Engineer: The target is 4-hydroxybenzoyl-CoA thioesterase from Alphaproteobacteria, with the sequence MAHLMTVDVTFGDCDPAGIVFYPNIFRWMDAGFQKLLRPLGGHQKLCRDLDSLGLGLADAQAQFRSTIRDGDLLELHVSVEKWSARSVTLAYEGRVGERLAFEGREVRCLFIRGKDGIVAGDMNAFRERLEKAE

The starting minibinder is GFDPFFSLFFFPFPVRFSRDGDDYFVDVDDRRLRFSPRDFGRTREVEVRKGNDRFRVSVRFERNGSFISISIRLTDSLRDRRFSLR

This is the structural model for those sequences.
């Protein structure tokens, strides 16, 4: 299921030429993921409930197809692409009107403290909570 | 513009992005990686050690036609598949 987050792009998001400063694309993808967690009480509460150090990134990728400018309305579409036992893959599309401005993908893990270090925990409890809230 | 405090949550360490002119910077924990346009297509790897935890982080900027792609991947190559990324 796809979720929509909108961003009113302002000059503060941009370089001096009025073109979006590229790290904001990663910031917006992260924000889109964090918004999925709102019905579950947000990132920190969810991780406390699941006894986790964090729902963090194991992989992040972005392909920038065209510029986003000061004054644009960005529509970010967020979806779960794939579940595995220990990870979830998120897909992102950023659109300005009909124009696809960027594509992104993240792999996230439920990081937990194991006896020999940090490991990726079982995603099942997170998946069940997220699917129930949808 | 340059924003040294913007970061993504690559637990347990930060990854921060910035730009200065034609150069792109990715700070992985305390290591700064610089990518000029001539560095696109090169994969750079750094090792981050946090206590007994050891992580390998790969970073790549790539130009593909008119597109710029950025890939950042976290692996634990010495402890094999703890993150189940495949």
């Amino acid at each position: 299921m796809a979720h929509l987050m909108t961003v009113d792009v302002t000059f503060g998001d941009c370089d001096p030429a009025g073109i979006v400063f590229y790290p904001n694309i990663f910031r917006w993808m992260d924000a889109g993921f964090q918004k999925l967690l709102r019905p579950l009480g947000g990132h920190q509460k969810l991780c406390r409930d699941l006894d986790s150090l964090g729902l963090g990134l194991a992989d992040a990728q972005a392909q920038f197809r065209s510029t986003i400018r000061d004054g644009d309305l960005l529509e970010l579409h967020v979806s779960v692409e794939k579940w595995s036992a220990r990870s979830v893959t998120l897909a992102y599309e950023g659109r300005v009107g009909e124009r696809l401005a960027f594509e992104g993908r993240e792999v996230r893990c439920l990081f937990i403290r194991g006896k020999d270090g940090i490991v990726a925990g079982d995603m099942n409890a997170f998946r069940e909570r997220l699917e129930k809230a949808e | 513009g340059f924003d040294p405090f913007f970061s993504l949550f690559f637990f347990p360490f930060p990854v921060r992005f910035s730009r200065d002119g034609d150069d792109y910077f990715v700070d992985v924990d305390d290591r700064r990686l610089r990518f000029s346009p001539r560095d696109f297509g090169r994969t750079r790897e750094v090792e981050v050690r946090k206590g007994n935890d050891r992580f390998r982080v790969s970073v790549r900027f790539e130009r593909n036609g008119s597109f710029i792609s950025i890939s950042i991947r976290l692996t634990d190559s010495l402890r094999d598949r703890r993150f189940s990324l495949r």

Analyst: All structures and outcomes here are computed rather than measured, and may not reflect real binding.

Engineer: Do F9T, S69V and I70L together compromise recognition of the target?

Analyst: Yes, predicted recognition suffers badly against the starting design, which remains the reference. The binder's Ile70 nestles against target Tyr22, Phe26 and Phe64, while leucine keeps only Phe26 and the backbone hydrogen bond to Ala62. Val69 leans on target Gln63, and Thr9 loses phenylalanine's faint touch on Leu57. Poorer filling of the aromatic patch may matter, but no substitution is isolated.

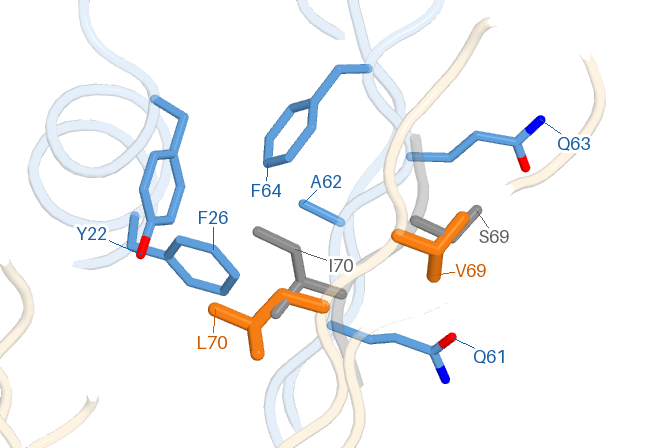
I70L and S69V near target Tyr22, Phe26, Gln63 and Phe64, with old side chains gray, new ones orange and target residues blue. In every panel, a dashed line is a polar contact in that particular model; the discussion ignores those that don't recur across predictions.

Engineer: True or false: combining F11I, S71M and I72K strengthens binding.

Analyst: False; predicted binding is far weaker, and the mutant has no reliable placement. In the reference, Ser71 meets target Gln61, Ile72 pairs backbones with target Ala60, and Phe11 makes no lasting contact. A lysine at a hydrophobic strand position could be disruptive, but the cause is unresolved.

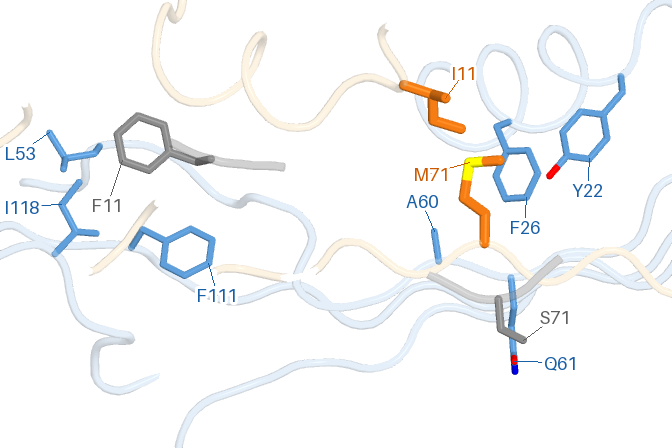
S71M and F11I with target residues including Leu53, Gln61, Phe111 and Ile118.

Engineer: Is the L74Q mutant expected to keep, gain or lose binding?

Analyst: It is likely to lose binding. Leu74, on the binder's pairing strand, rests against target Ala58 and hydrogen-bonds to its backbone. Glutamine does neither and only grazes target Phe111, while binder Asp53 loses its salt bridge to target Arg113. A polar amide probably suits this greasy spot poorly.

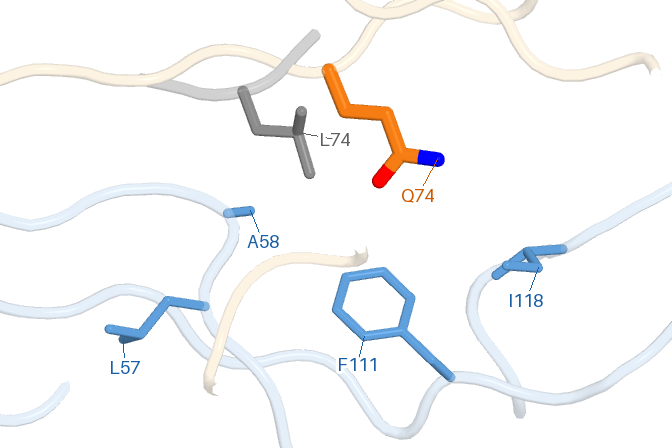
L74Q beside target Leu57, Ala58, Phe111 and Ile118.

Engineer: Describe the predicted binding consequence of R73V.

Analyst: Decline. Arg73, on the same strand, lies along target Asp59 and forms a salt bridge with it. Valine is short and uncharged, and merely brushes Ala58 and Asp59. The binder shifts, with its Phe17 leaving target Phe26 and its Ser18 losing a hydrogen bond to target Tyr22. The charge pair seems to help hold the pose.

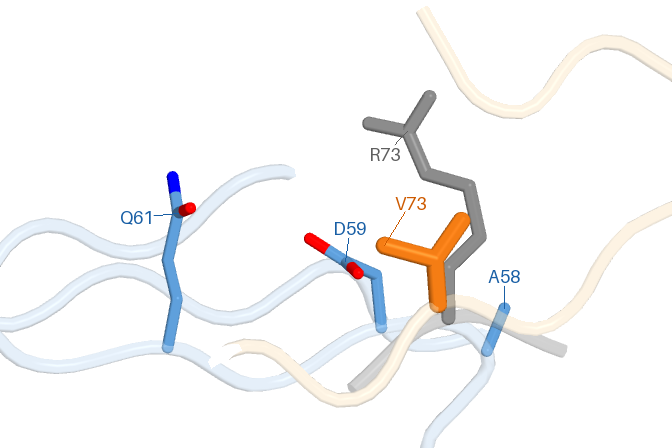
R73V beside target Ala58, Asp59 and Gln61.

Engineer: Say Y24R goes into the binder. Gain, loss or no real change?

Analyst: A predicted loss. Both side chains reach target Tyr22, but with arginine the Ser18 hydrogen bond to that residue disappears, and binder Ile68 stops leaning on target Phe64. A ring may support Tyr22 better than a flexible, charged chain does.

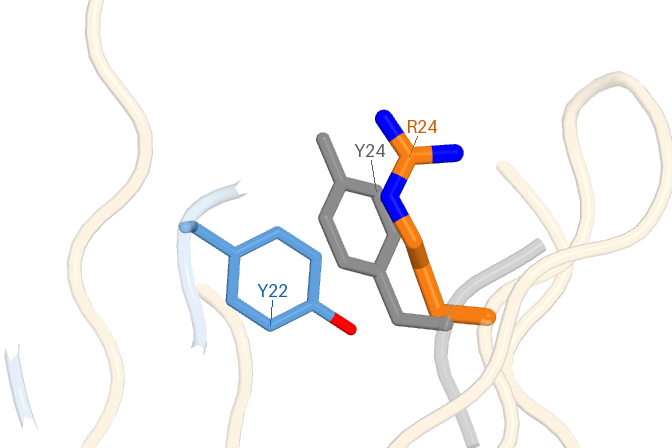
Y24R beside target Tyr22.

Engineer: Do D3L, L74R and S84M together compromise recognition?

Analyst: Yes, severely, with no trustworthy pose predicted. In the reference, Asp3 skims target Phe21, Leu74 sits on Ala58 and Ser84 meets Arg86. A charge at binder position 74 is a plausible culprit, given the glutamine result, though the other substitutions could contribute.

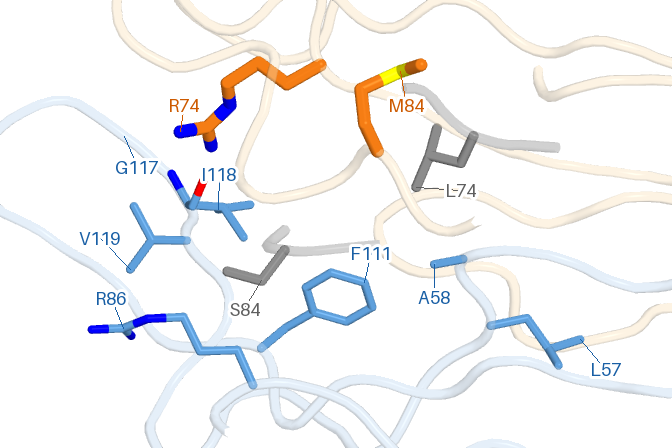
L74R and S84M laid onto the earlier design's pose, with target residues including Ala58, Arg86 and Phe111.

Engineer: True or false: I68S strengthens binding.

Analyst: False; modelled binding gets weaker. Serine preserves the backbone hydrogen bond with target Phe64 but gives up isoleucine's side-chain contact with it. Binder Phe67 also leaves target Gln63, and Ser18 loses its bond to Tyr22. Backbone pairing apparently needs hydrophobic support here.

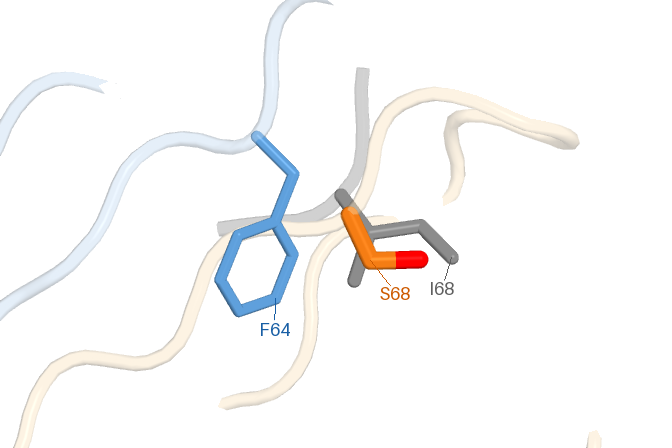
I68S beside target Phe64.

Engineer: Should the F67R mutant keep, gain or lose binding?

Analyst: It is likely to gain binding, and it becomes the reference. Like phenylalanine, Arg67 lies against target Gln63 and Arg65, now bringing positive charges close together. Elsewhere, binder Phe10 gains contact with target Ala58. The local contacts don't explain the improvement; perhaps removing a greasy ring from polar surroundings helps.

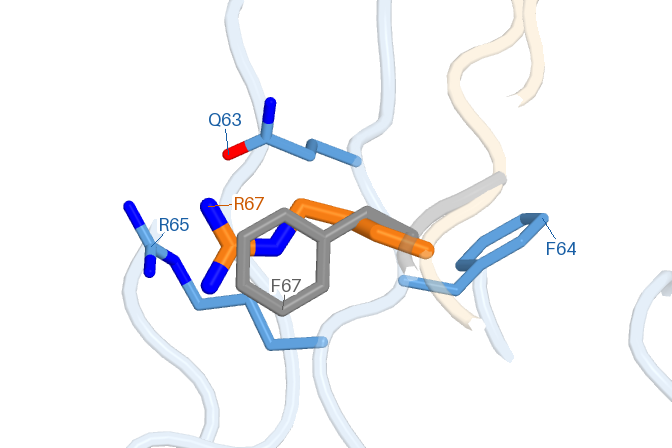
F67R beside target Gln63, Phe64 and Arg65.

Engineer: What is predicted for binding with F55Y?

Analyst: Decline. Either ring on this binder strand only brushes target Ile118. With tyrosine, however, binder Asp53 loses its contact and hydrogen bond with Ile118, and binder Arg19 leaves target Tyr22. The added hydroxyl may unsettle the neighborhood, though its own contacts don't show how.

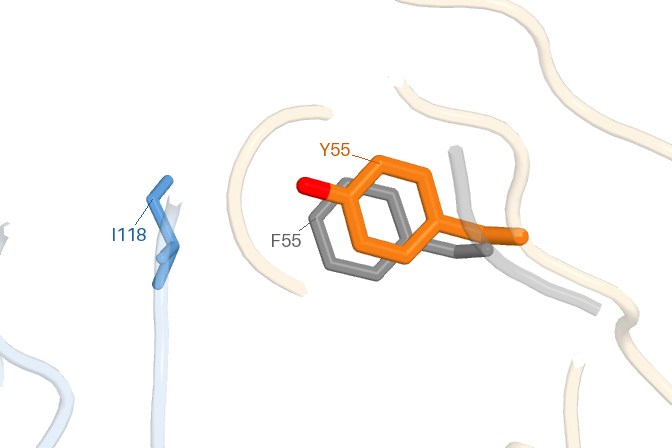
F55Y beside target Ile118.

Engineer: Suppose the binder carries L74F. Gain, loss or no real change?

Analyst: A large predicted loss. Phenylalanine makes no stable target contact, forfeiting leucine's fit and backbone bond at Ala58. Binder Leu8, Phe10 and Ser71 also come away from target Leu57, Ala58 and Gln61, respectively. Since glutamine also does worse, the site seems to need leucine's size and shape as well as its hydrophobicity.

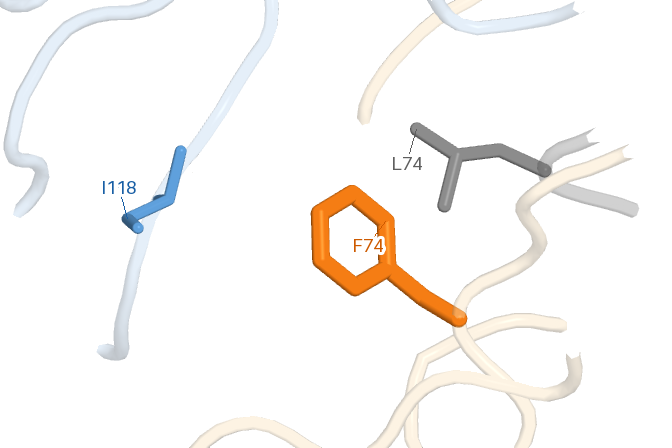
L74F with target Ile118, the old binder laid onto the new pose.

Engineer: Do D3F, S71R and F83L together compromise recognition?

Analyst: No, predicted recognition improves, and this mutant becomes the reference. Arg71 keeps serine's contact with target Gln61 and adds a salt bridge to Asp59. In a binder loop, Leu83 trades phenylalanine's contacts with target Phe111, Ile118 and Val119 for Cys109, Ala120 and a backbone hydrogen bond to Arg86. Phe3 just grazes target Phe21, where aspartate had no steady partner. No single substitution can take the credit.

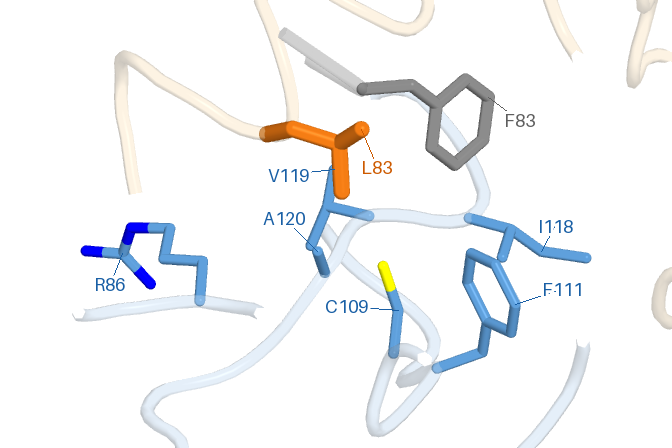
F83L among target Arg86, Cys109, Phe111, Ile118, Val119 and Ala120.

Engineer: True or false: F11G strengthens binding.

Analyst: True, predicted binding improves, and the mutant is the new reference. In the preceding design, the loop residue Phe11 presses against target Leu53, Phe111 and Ile118. Glycine gives that up but forms a backbone hydrogen bond with target Leu57, while binder Leu74 gains contact with Phe111. Removing the ring probably lets the backbone approach and makes room for Leu74.

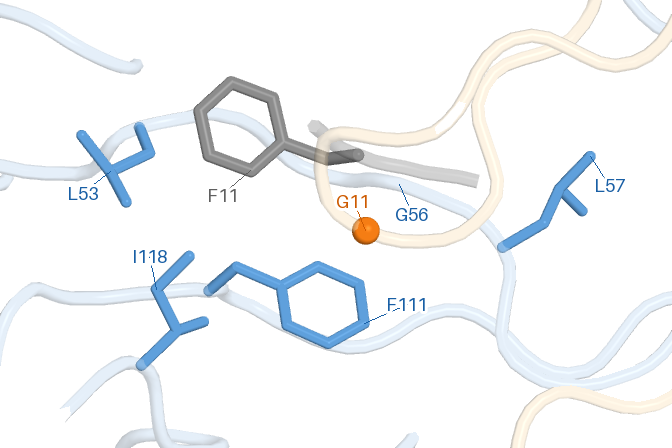
F11G near target Leu53, Gly56, Leu57, Phe111 and Ile118.

Engineer: Is a mutant with L8S, D53L and R82W expected to keep, gain or lose binding?

Analyst: It is likely to lose a great deal, so the reference stands. Leu8 contacts target Phe26, Asp30 and Leu57, whereas serine only skims Leu57. Leu53 stays against target Gly117 and Ile118 but lacks aspartate's salt bridge to Arg113 and hydrogen bond to Ile118. Trp82 lies against target Phe111 and Ala120, without arginine's hydrogen bonds to the backbones of Asp116 and Ala120. Any of these losses could matter.

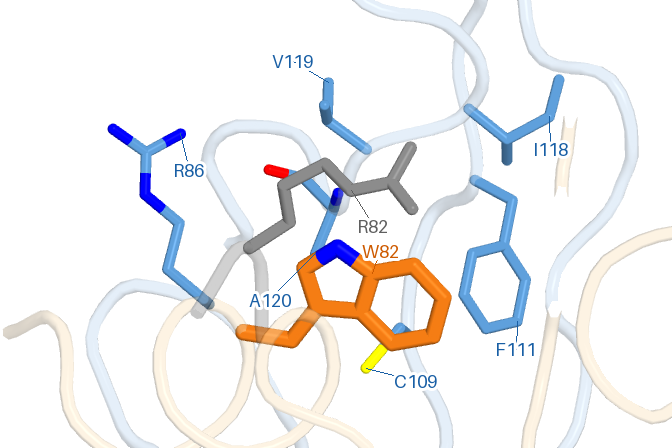
R82W near target Phe111, Val119 and Ala120, the old binder laid onto the new pose.

Engineer: Give a verdict on the predicted effect of R67A on binding.

Analyst: None. Alanine sheds both arginine's close contact with target Arg65 and the like-charge pairing, only brushing Gln63, Phe64 and Arg65. This suggests the earlier gain owes more to removing phenylalanine than to adding arginine. The reference keeps Arg67.

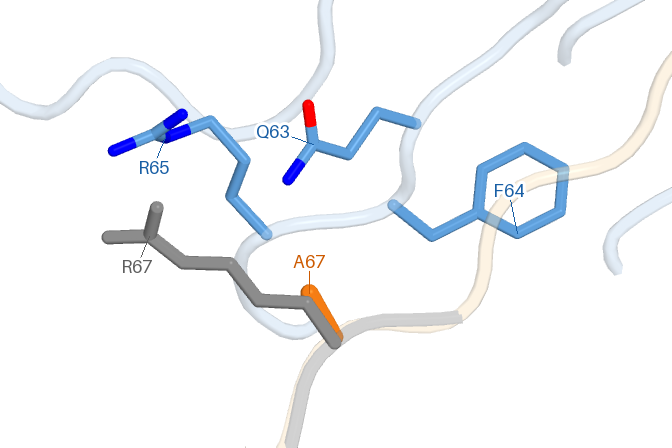
R67A beside target Gln63, Phe64 and Arg65.

Engineer: Say F3Y, F9Y and R71Y go in together. Gain, loss or no real change?

Analyst: No real change is predicted, and they are not carried forward. Tyr9 keeps phenylalanine's backbone bond with target Leu57. Tyr3 grazes target Gly12 and Asn24, where Phe3 has no steady contact. Tyr71 stays against target Gln61 but gives up the Asp59 salt bridge. The set is tolerated, though opposing effects could cancel.

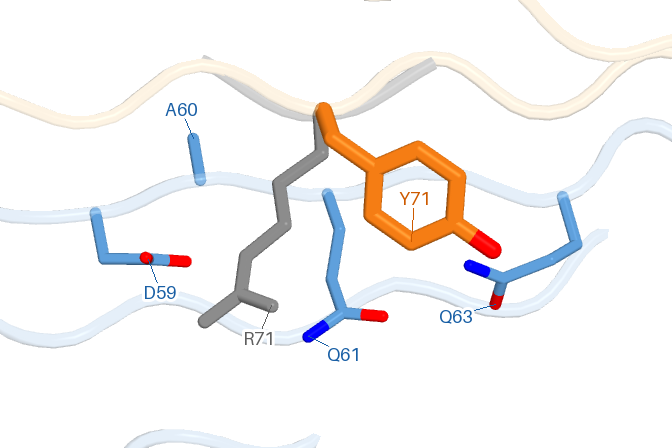
R71Y beside target Asp59, Ala60, Gln61 and Gln63.

Engineer: Does I68L compromise recognition?

Analyst: No, predicted recognition is essentially unaffected, and Ile68 stays. Leucine preserves both the backbone bond and the side-chain contact with target Phe64. Set beside the serine result, this suggests that hydrophobic bulk matters here more than exact branching.

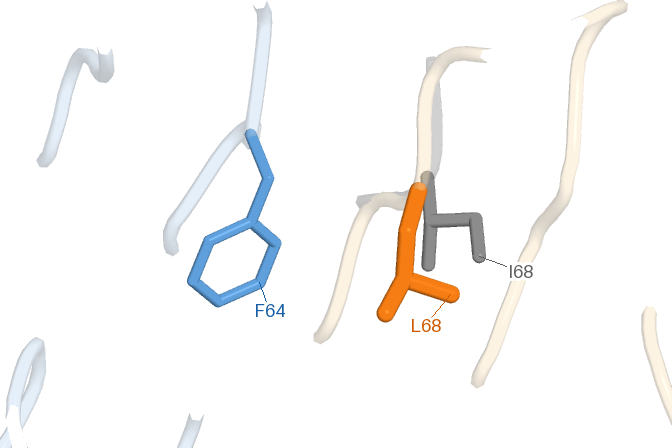
I68L beside target Phe64.

Engineer: True or false: R71Y alone strengthens binding.

Analyst: False; modelled binding is essentially unchanged, and the reference keeps Arg71. Tyrosine again lies against target Gln61 without bridging to Asp59. That salt bridge therefore looks dispensable, perhaps because binder Arg73 already pairs with the same aspartate.

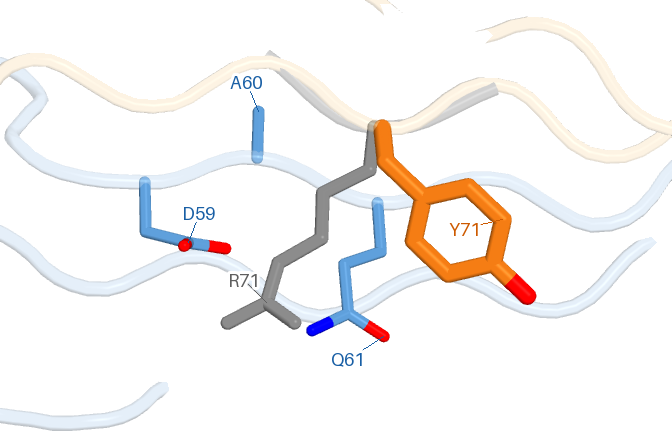
R71Y beside target Asp59, Ala60 and Gln61.

Engineer: Is the L85M mutant expected to keep, gain or lose binding?

Analyst: It is likely to keep it, with no clear advantage. Leu85, in the binder's terminal loop, rests on target Ala58. The longer, flexible methionine also reaches target Ser87, Val107 and Cys109 and makes a backbone hydrogen bond to Ser87. Why the extra contacts bring no benefit is unclear, and Leu85 stays.

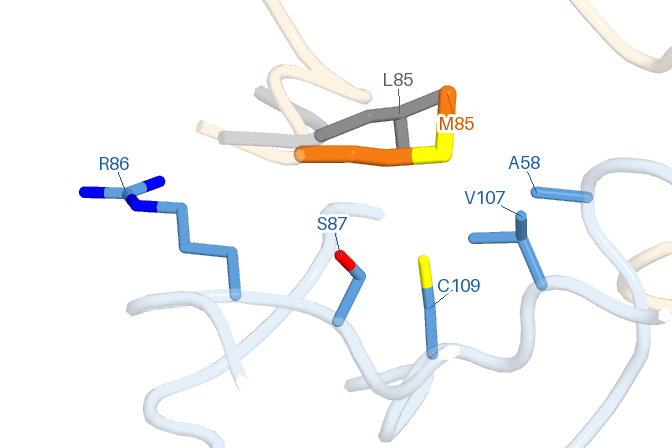
L85M among target Ala58, Arg86, Ser87, Val107 and Cys109.

Engineer: Which design comes out best overall?

Analyst: The one carrying D3F, F11G, F67R, S71R and F83L, which is predicted to bind far better than the start, with a confidently modelled interface. Its sequence is GFFPFFSLFFGPFPVRFSRDGDDYFVDVDDRRLRFSPRDFGRTREVEVRKGNDRFRVSVRFERNGSRISIRIRLTDSLRDRRLSLR

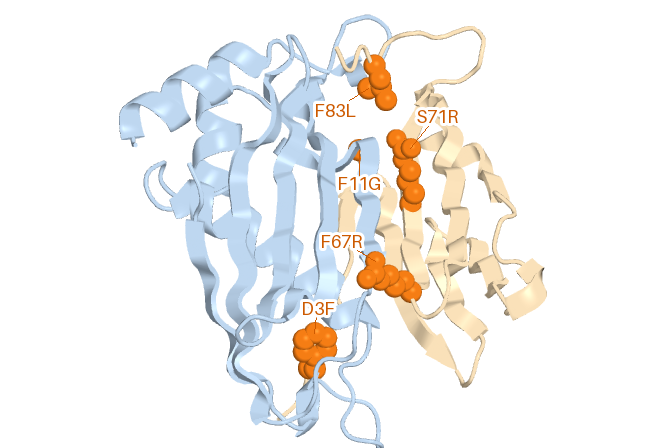
The whole final complex, with the target pale blue, the binder pale orange and side chains that differ from the start as orange spheres.

Engineer: What does this target want from a binder?

Analyst: The predictions favor backbone pairing along its strand, with binder positions 68, 70, 72 and 74 bonding to target Phe64, Ala62, Ala60 and Ala58, and positions 9 and 11 to Leu57. Side chains then support that pairing: isoleucine or leucine at 68 against Phe64, leucine at 74 against Ala58 and Phe111, and arginine at 73 for Asp59. Glycine is favored over phenylalanine at 11, tyrosine over arginine at 24 beside target Tyr22, and phenylalanine over tyrosine at 55.

Binder Leu8, Asp53, Ile70, Ile72 and Arg82 look worth keeping, although they change only in combinations. Position 67 accepts arginine or alanine, 71 arginine or tyrosine, and 85 leucine or methionine. The predictions argue against phenylalanine at 67, serine at 68, valine at 73, and a polar or bulky aromatic side chain at 74. Extra contacts alone do not ensure better predicted binding.